# Building on the edge of a pentapeptide repeat protein

An exposed strand edge poses a double chemical problem. Its backbone amides and carbonyls need hydrogen-bond partners to replace water, while the oily side chains beside it need a cover of matching shape. Here that edge belongs to a pentapeptide repeat-containing protein from Flavobacterium, and the binder is a 63-residue minibinder. All structures and binding effects below are model predictions, and experiments might show something different.

Target sequence: MTDQVIYNFNFTNCLLDYTKFYALKLKQIQFTGCSLVAADFMQTDLTEALFDNCDLRRTVFIQTNLTKADFTTSFNYAFDPEANKIKKAKFSLEGLPGLLSKYNIIIK

Starting binder: PKKITISAKMDKDNGKIIFTAETDDGDKIEFTKDYNPYEDPEKSPINYFQEAKKYMEKYLKKQ

At the start, the binder's first strand pairs with the target backbone at Ile6, Asn8, Asn10 and Thr12, while its helix lies against the target's Tyr7, Phe9, Phe11, Leu16 and Phe21. Each mutant carries one edit to the binder and is compared with the incumbent, the best design up to that point.

## The paired strand and the helix beside it

Benchmarked against the starting design, S7T ranks far higher for predicted binding. The binder's Ser7, on the first strand, only grazes the target's Asn10, whereas threonine rests against it. Threonine keeps the hydroxyl and adds a methyl on a branched beta carbon, which probably both fills space and favors strand geometry. This mutant becomes the incumbent.

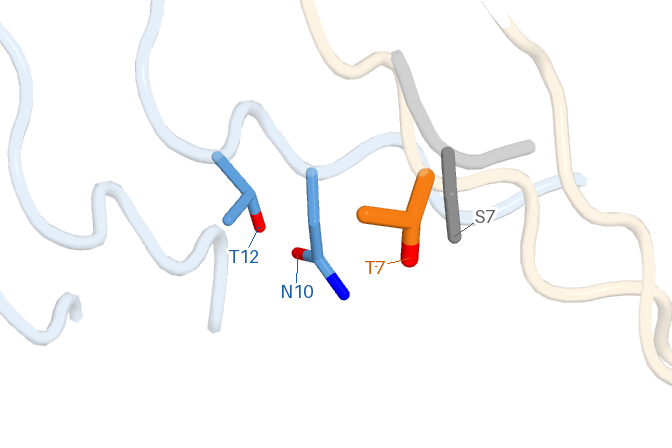
S7T near target Asn10 and Thr12, with the old side chain gray, the new one orange and the target's residues blue. Throughout, dashed lines are the polar contacts of just the one model drawn; a bond that most other predictions lack is treated as absent in the text.

With T5M, predicted binding worsens. Threonine and methionine at this strand position both lie against the target's Asn8, so the longer chain finds no new partner. It may simply trade a good strand former for a more flexible residue. Thr5 stays.

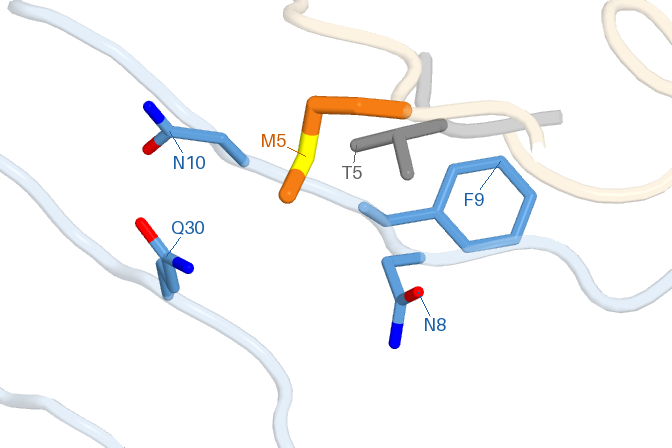
T5M with target Asn8, Phe9, Asn10 and Gln30.

Once Y48A is made, binding is expected to decrease relative to the incumbent. The binder's Tyr48, on the helix, brushes the target's Phe11, and alanine has no lasting contact with the target. A methyl group seems too short to help cover that ring.

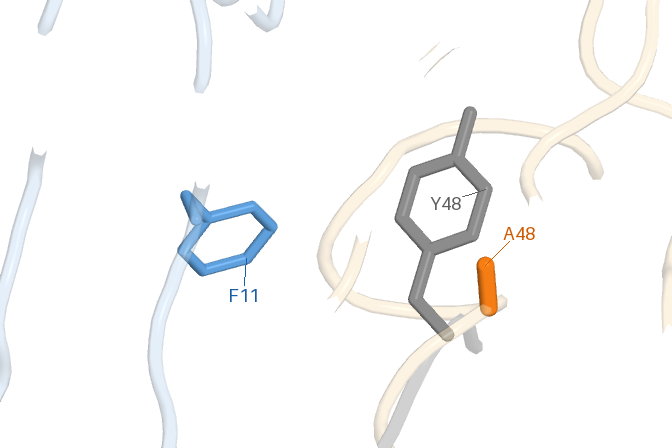
Y48A with target Phe11.

I6L is predicted to weaken binding. Like isoleucine, leucine in the binder's strand meets the target's Tyr7 and Phe9 and keeps the backbone hydrogen bonds to Asn8 and Asn10. The binder's Thr7 even gains a hydrogen bond to Asn10. These contacts do not explain the loss, though leucine lacks the beta branch that suits a strand.

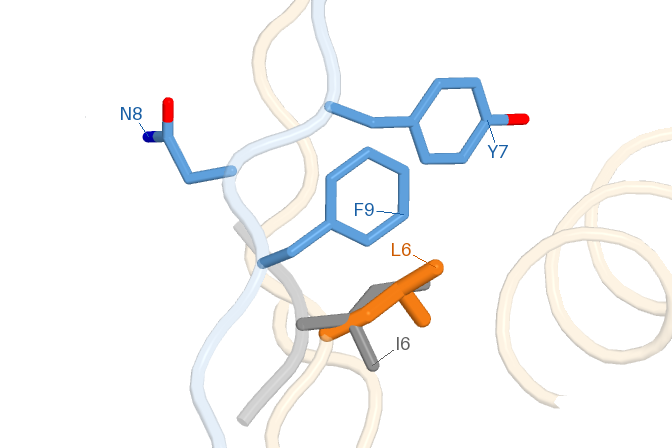
I6L with target Tyr7, Asn8 and Phe9.

The I6V mutant is thought to be about as able to bind as the incumbent. Valine gives up the target's Tyr7 but retains Phe9 and the backbone pairing. Set beside leucine, it suggests that beta branching matters more here than reaching Tyr7. With no gain, Ile6 remains.

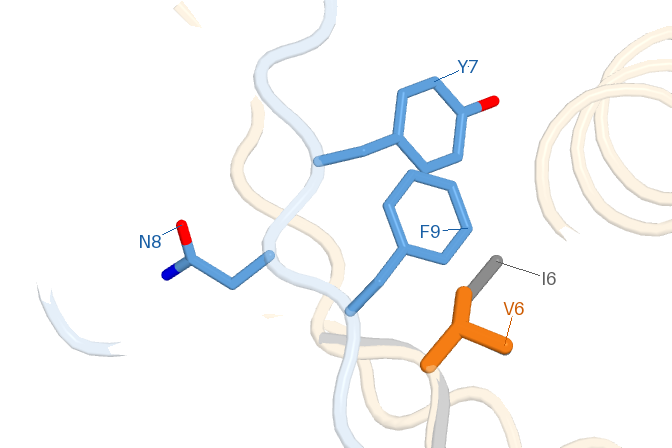
I6V with target Tyr7, Asn8 and Phe9.

## The helix and the aromatic face

Against the incumbent, Y48H ranks far lower for predicted binding. Histidine loses tyrosine's light touch on the target's Phe11, and its polar ring is probably a poor neighbor for a nonpolar patch. New hydrogen bonds from the binder's Thr7 to the target's Asn10, and from its Glu57 to the target's Tyr7, do not rescue the mutant.

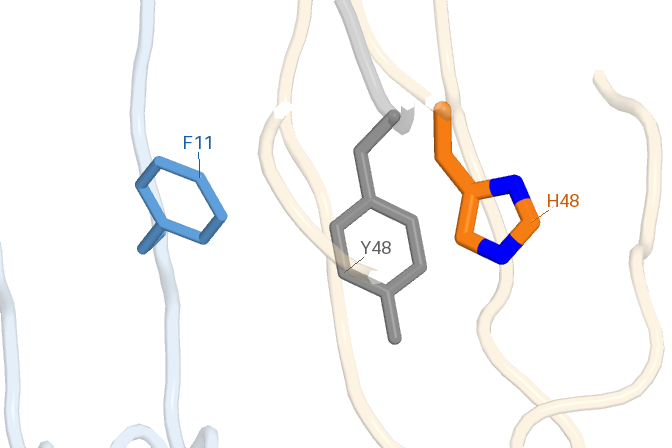
Y48H with target Phe11.

For I46Y, computed binding worsens. The binder's Ile46, early in the helix, touches the target's Leu24. Tyrosine reaches Leu26 as well, and the Thr7 hydrogen bond appears again. The added contacts leave the loss unexplained, although a rigid ring with a polar tip may fit poorly among leucines.

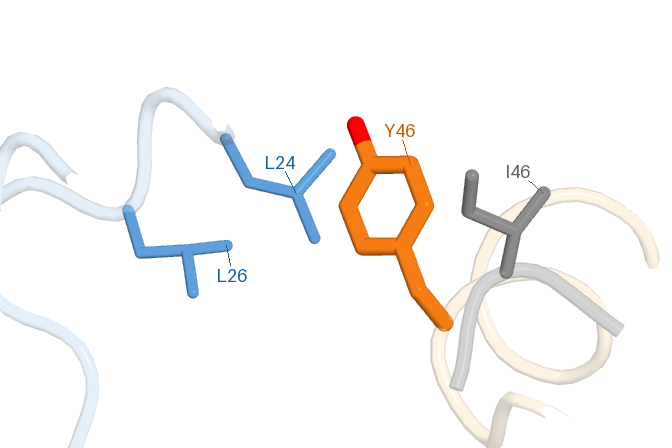
I46Y with target Leu24 and Leu26.

With K53L in place, binding is expected to fall sharply. The binder's Lys53 extends from the helix across the target's Tyr7 and Phe9, a reminder that much of lysine is hydrocarbon. Leucine keeps only Tyr7, and the binder's Ile6 loses its own contact with that ring. The shorter, forked chain apparently cannot span the same surface.

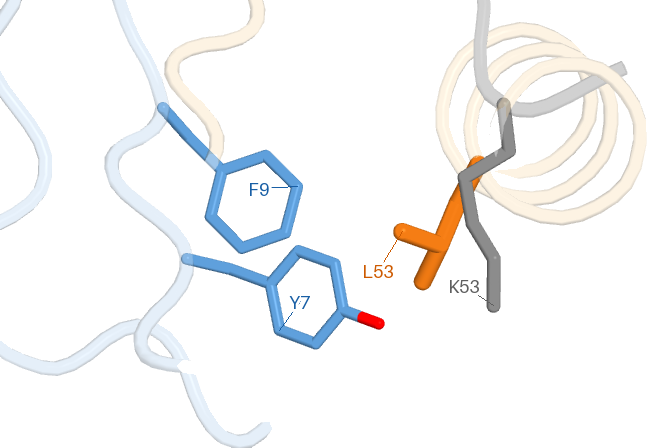
K53L with target Tyr7 and Phe9.

K53Y is predicted to weaken binding greatly. Tyrosine also holds the target's Tyr7 and loses Phe9. Both replacements remove a positive charge and a slender, flexible chain, so either feature could be what matters. Lys53 is retained.

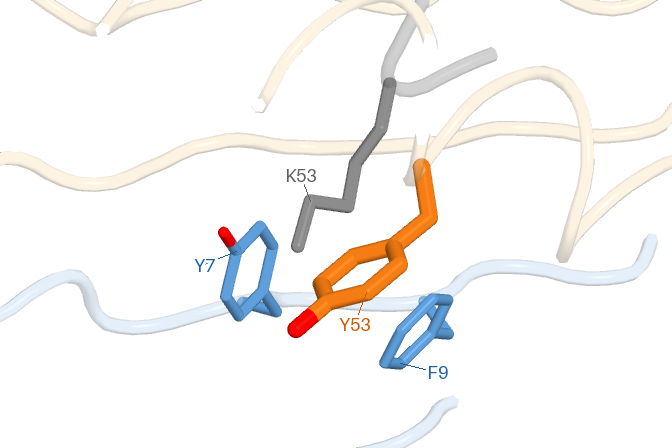
K53Y with target Tyr7 and Phe9.

## The target's loops and their neighbors

P45L is thought to leave the binder less able to bind. The binder's Pro45, near the start of the helix, sits against the target's Thr19 and Phe21. Leucine keeps both and adds Phe11 and Leu16. Elsewhere Thr7 gains its hydrogen bond, while the binder's Lys2 loses a backbone bond to the target's Gln4. Proline's rigidity may be worth more than the extra oily surface.

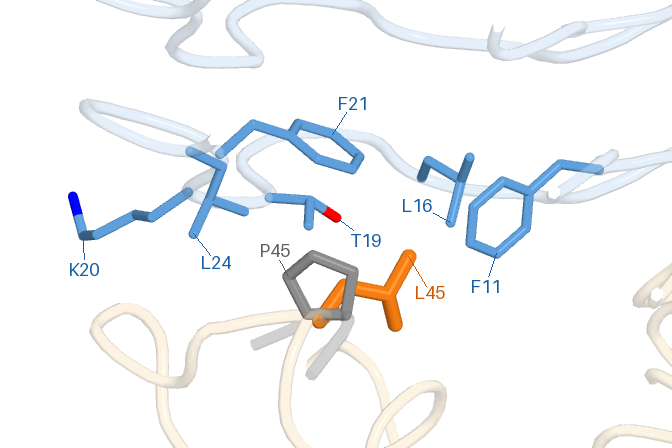
P45L with target Phe11, Leu16, Thr19, Lys20, Phe21 and Leu24.

Compared with the incumbent, K9L ranks lower for predicted binding. The binder's Lys9, on the first strand, lies against the target's Thr12, and leucine touches Asn13 too. Both neighbors are polar, so a purely hydrophobic side chain plausibly gains little from them.

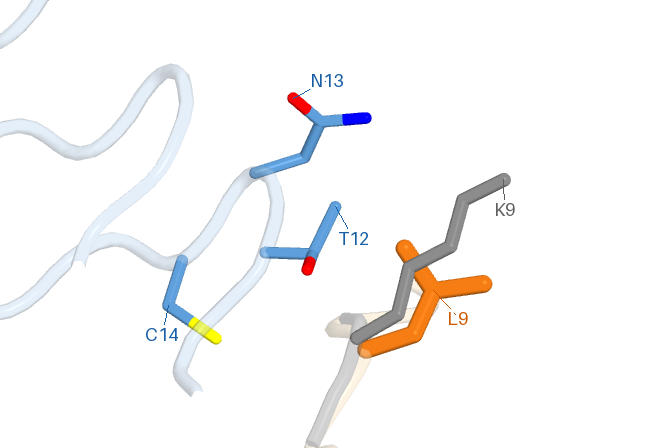
K9L with target Thr12, Asn13 and Cys14.

Under E42T, modelled binding worsens. The binder's Glu42, in the loop before the helix, makes glancing contact with the target's Lys20, while threonine makes none that persists. Losing a negative charge near that lysine may be the cost, and another appearance of the Thr7 hydrogen bond does not offset it.

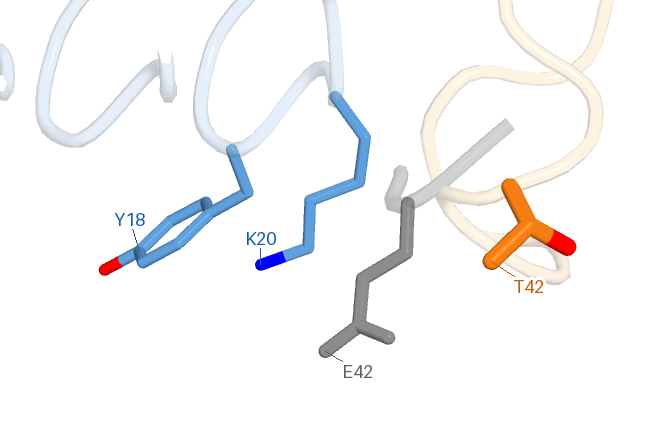
E42T with target Tyr18 and Lys20.

## Around Phe11 and along the strand edge

Once Y48M is made, binding is expected to increase. Where the binder's tyrosine only skims the target's Phe11, methionine settles against it. The binder's Lys43 also gains a backbone hydrogen bond to the target's Lys20, although Lys2 loses its bond to Gln4. Taken with alanine and histidine, this suggests that position 48 needs nonpolar reach and benefits from flexibility. The incumbent is now S7T+Y48M.

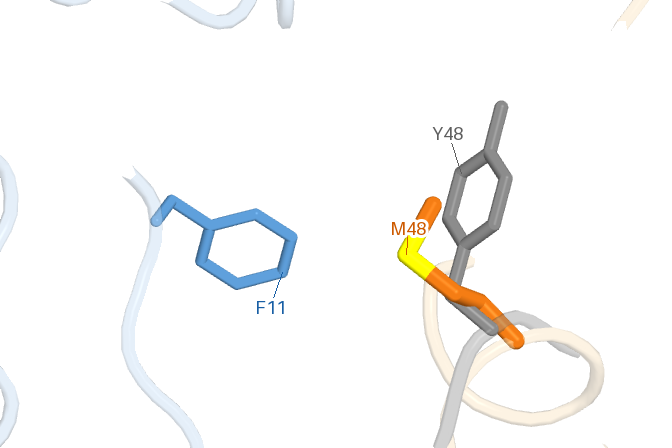
Y48M with target Phe11.

I4L is predicted to weaken binding substantially. The binder's Ile4 covers the target's Val5 and Tyr7. Leucine keeps Tyr7 and the backbone pairing but lets go of Val5. The binder's Ile6 also loses Tyr7, and its Lys43 loses a hydrogen bond to the target's Asp17 backbone, while its Pro37 picks up Leu15. Moving the branch outward seems to loosen the packing at this end of the strand.

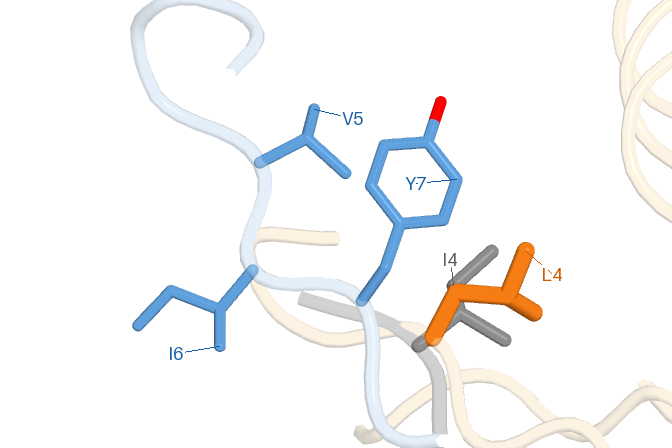
I4L with target Val5, Ile6 and Tyr7.

A8I is thought to leave the binder better able to bind. Alanine and isoleucine at this strand position both touch the target's Phe11 and form backbone hydrogen bonds with Asn10 and Thr12. With the partners unchanged, the likely gain is fuller coverage of Phe11 and a stronger preference for strand geometry, despite loss of the bond between the binder's Lys43 and the target's Asp17. The incumbent becomes S7T+Y48M+A8I.

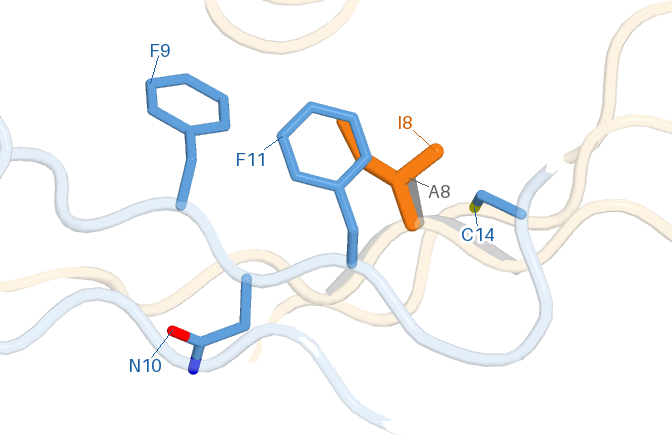
A8I with target Phe9, Asn10, Phe11 and Cys14.

Set against this incumbent, A52W ranks far lower for predicted binding. The binder's Ala52, on the helix, just reaches the target's Phe9, yet tryptophan finds no stable target contact. The binder's Met48 loses Phe11, Pro45 loses Phe21 as Ile46 picks it up, and the Lys43 backbone bond to Lys20 disappears. The bulky ring probably disturbs how the helix sits.

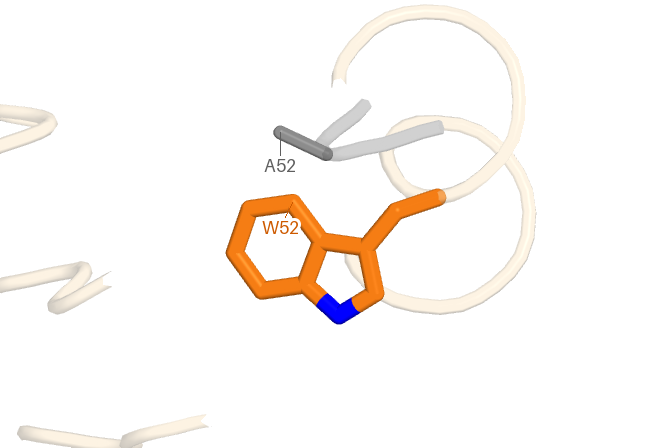
A52W, with the old binder laid onto the new pose and no target residue close enough to be drawn.

When T5M is tried on the current incumbent, predicted binding worsens. The binder's Thr5 now only brushes the target's Asn8 and Asn10, while methionine lies firmly against Asn8. The binder's Pro1 gains contact with the target's Ile6, and Lys2 recovers its bond to Gln4. Methionine has lost in both backgrounds, which points toward strand preference, since the contacts offer no explanation.

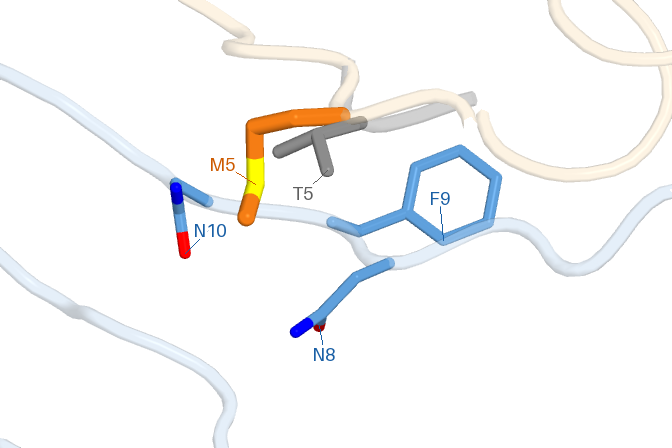
T5M with target Asn8, Phe9 and Asn10.

With I6A, binding is expected to drop steeply. Alanine keeps the backbone pairing but abandons the target's Tyr7 and Phe9, and the binder shifts position. Its Pro37, Pro45 and Ile46 gain the target's Leu15, Leu16 and Thr19, respectively, while Pro45 leaves Phe21, Met48 leaves Phe11 and the Lys43 bond to Lys20 breaks. Together with valine and leucine, this suggests that position 6 needs both nonpolar bulk and a beta branch.

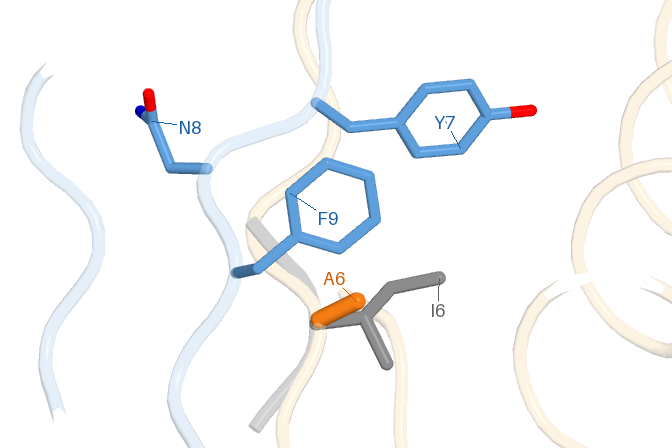
I6A with target Tyr7, Asn8 and Phe9.

## What this target wants

The best design overall is S7T+Y48M+A8I. It ranks far above the start for predicted binding, and its interface is modelled with confidence.

Final binder: PKKITITIKMDKDNGKIIFTAETDDGDKIEFTKDYNPYEDPEKSPINMFQEAKKYMEKYLKKQ

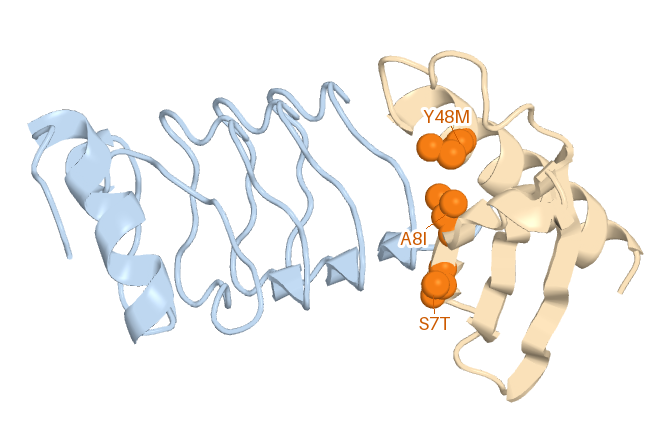
The whole final complex, with the target pale blue, the binder pale orange and the side chains that differ from the start as orange spheres.

The predictions favor a binder strand that pairs with the target's backbone from Ile6 to Thr12 and is rich in beta-branched residues. Isoleucine at binder positions 4, 6 and 8 covers the target's Val5, Tyr7, Phe9 and Phe11, with valine tolerated at 6. Threonine at 5 and 7 suits the polar side, facing the target's Asn8 and Asn10.

On the helix, they favor flexible chains against the aromatic rings: Met48 on the target's Phe11, and Lys53 across Tyr7 and Phe9. The binder's Phe49, Met56 and, on the strand, Met10 also contribute contacts but are untested. Pro45, Ile46, a small residue at 52 and the charged Lys9 and Glu42 are best kept.

The predictions argue against leucine in place of the strand's isoleucines, methionine at 5, alanine at 6 or 48, histidine at 48, leucine at 45 or 53, and large rings at 46, 52 or 53. Several losing mutants gain contacts or hydrogen bonds, so the better guide appears to be whether a side chain suits its own backbone and preserves the fit against the target's aromatic face.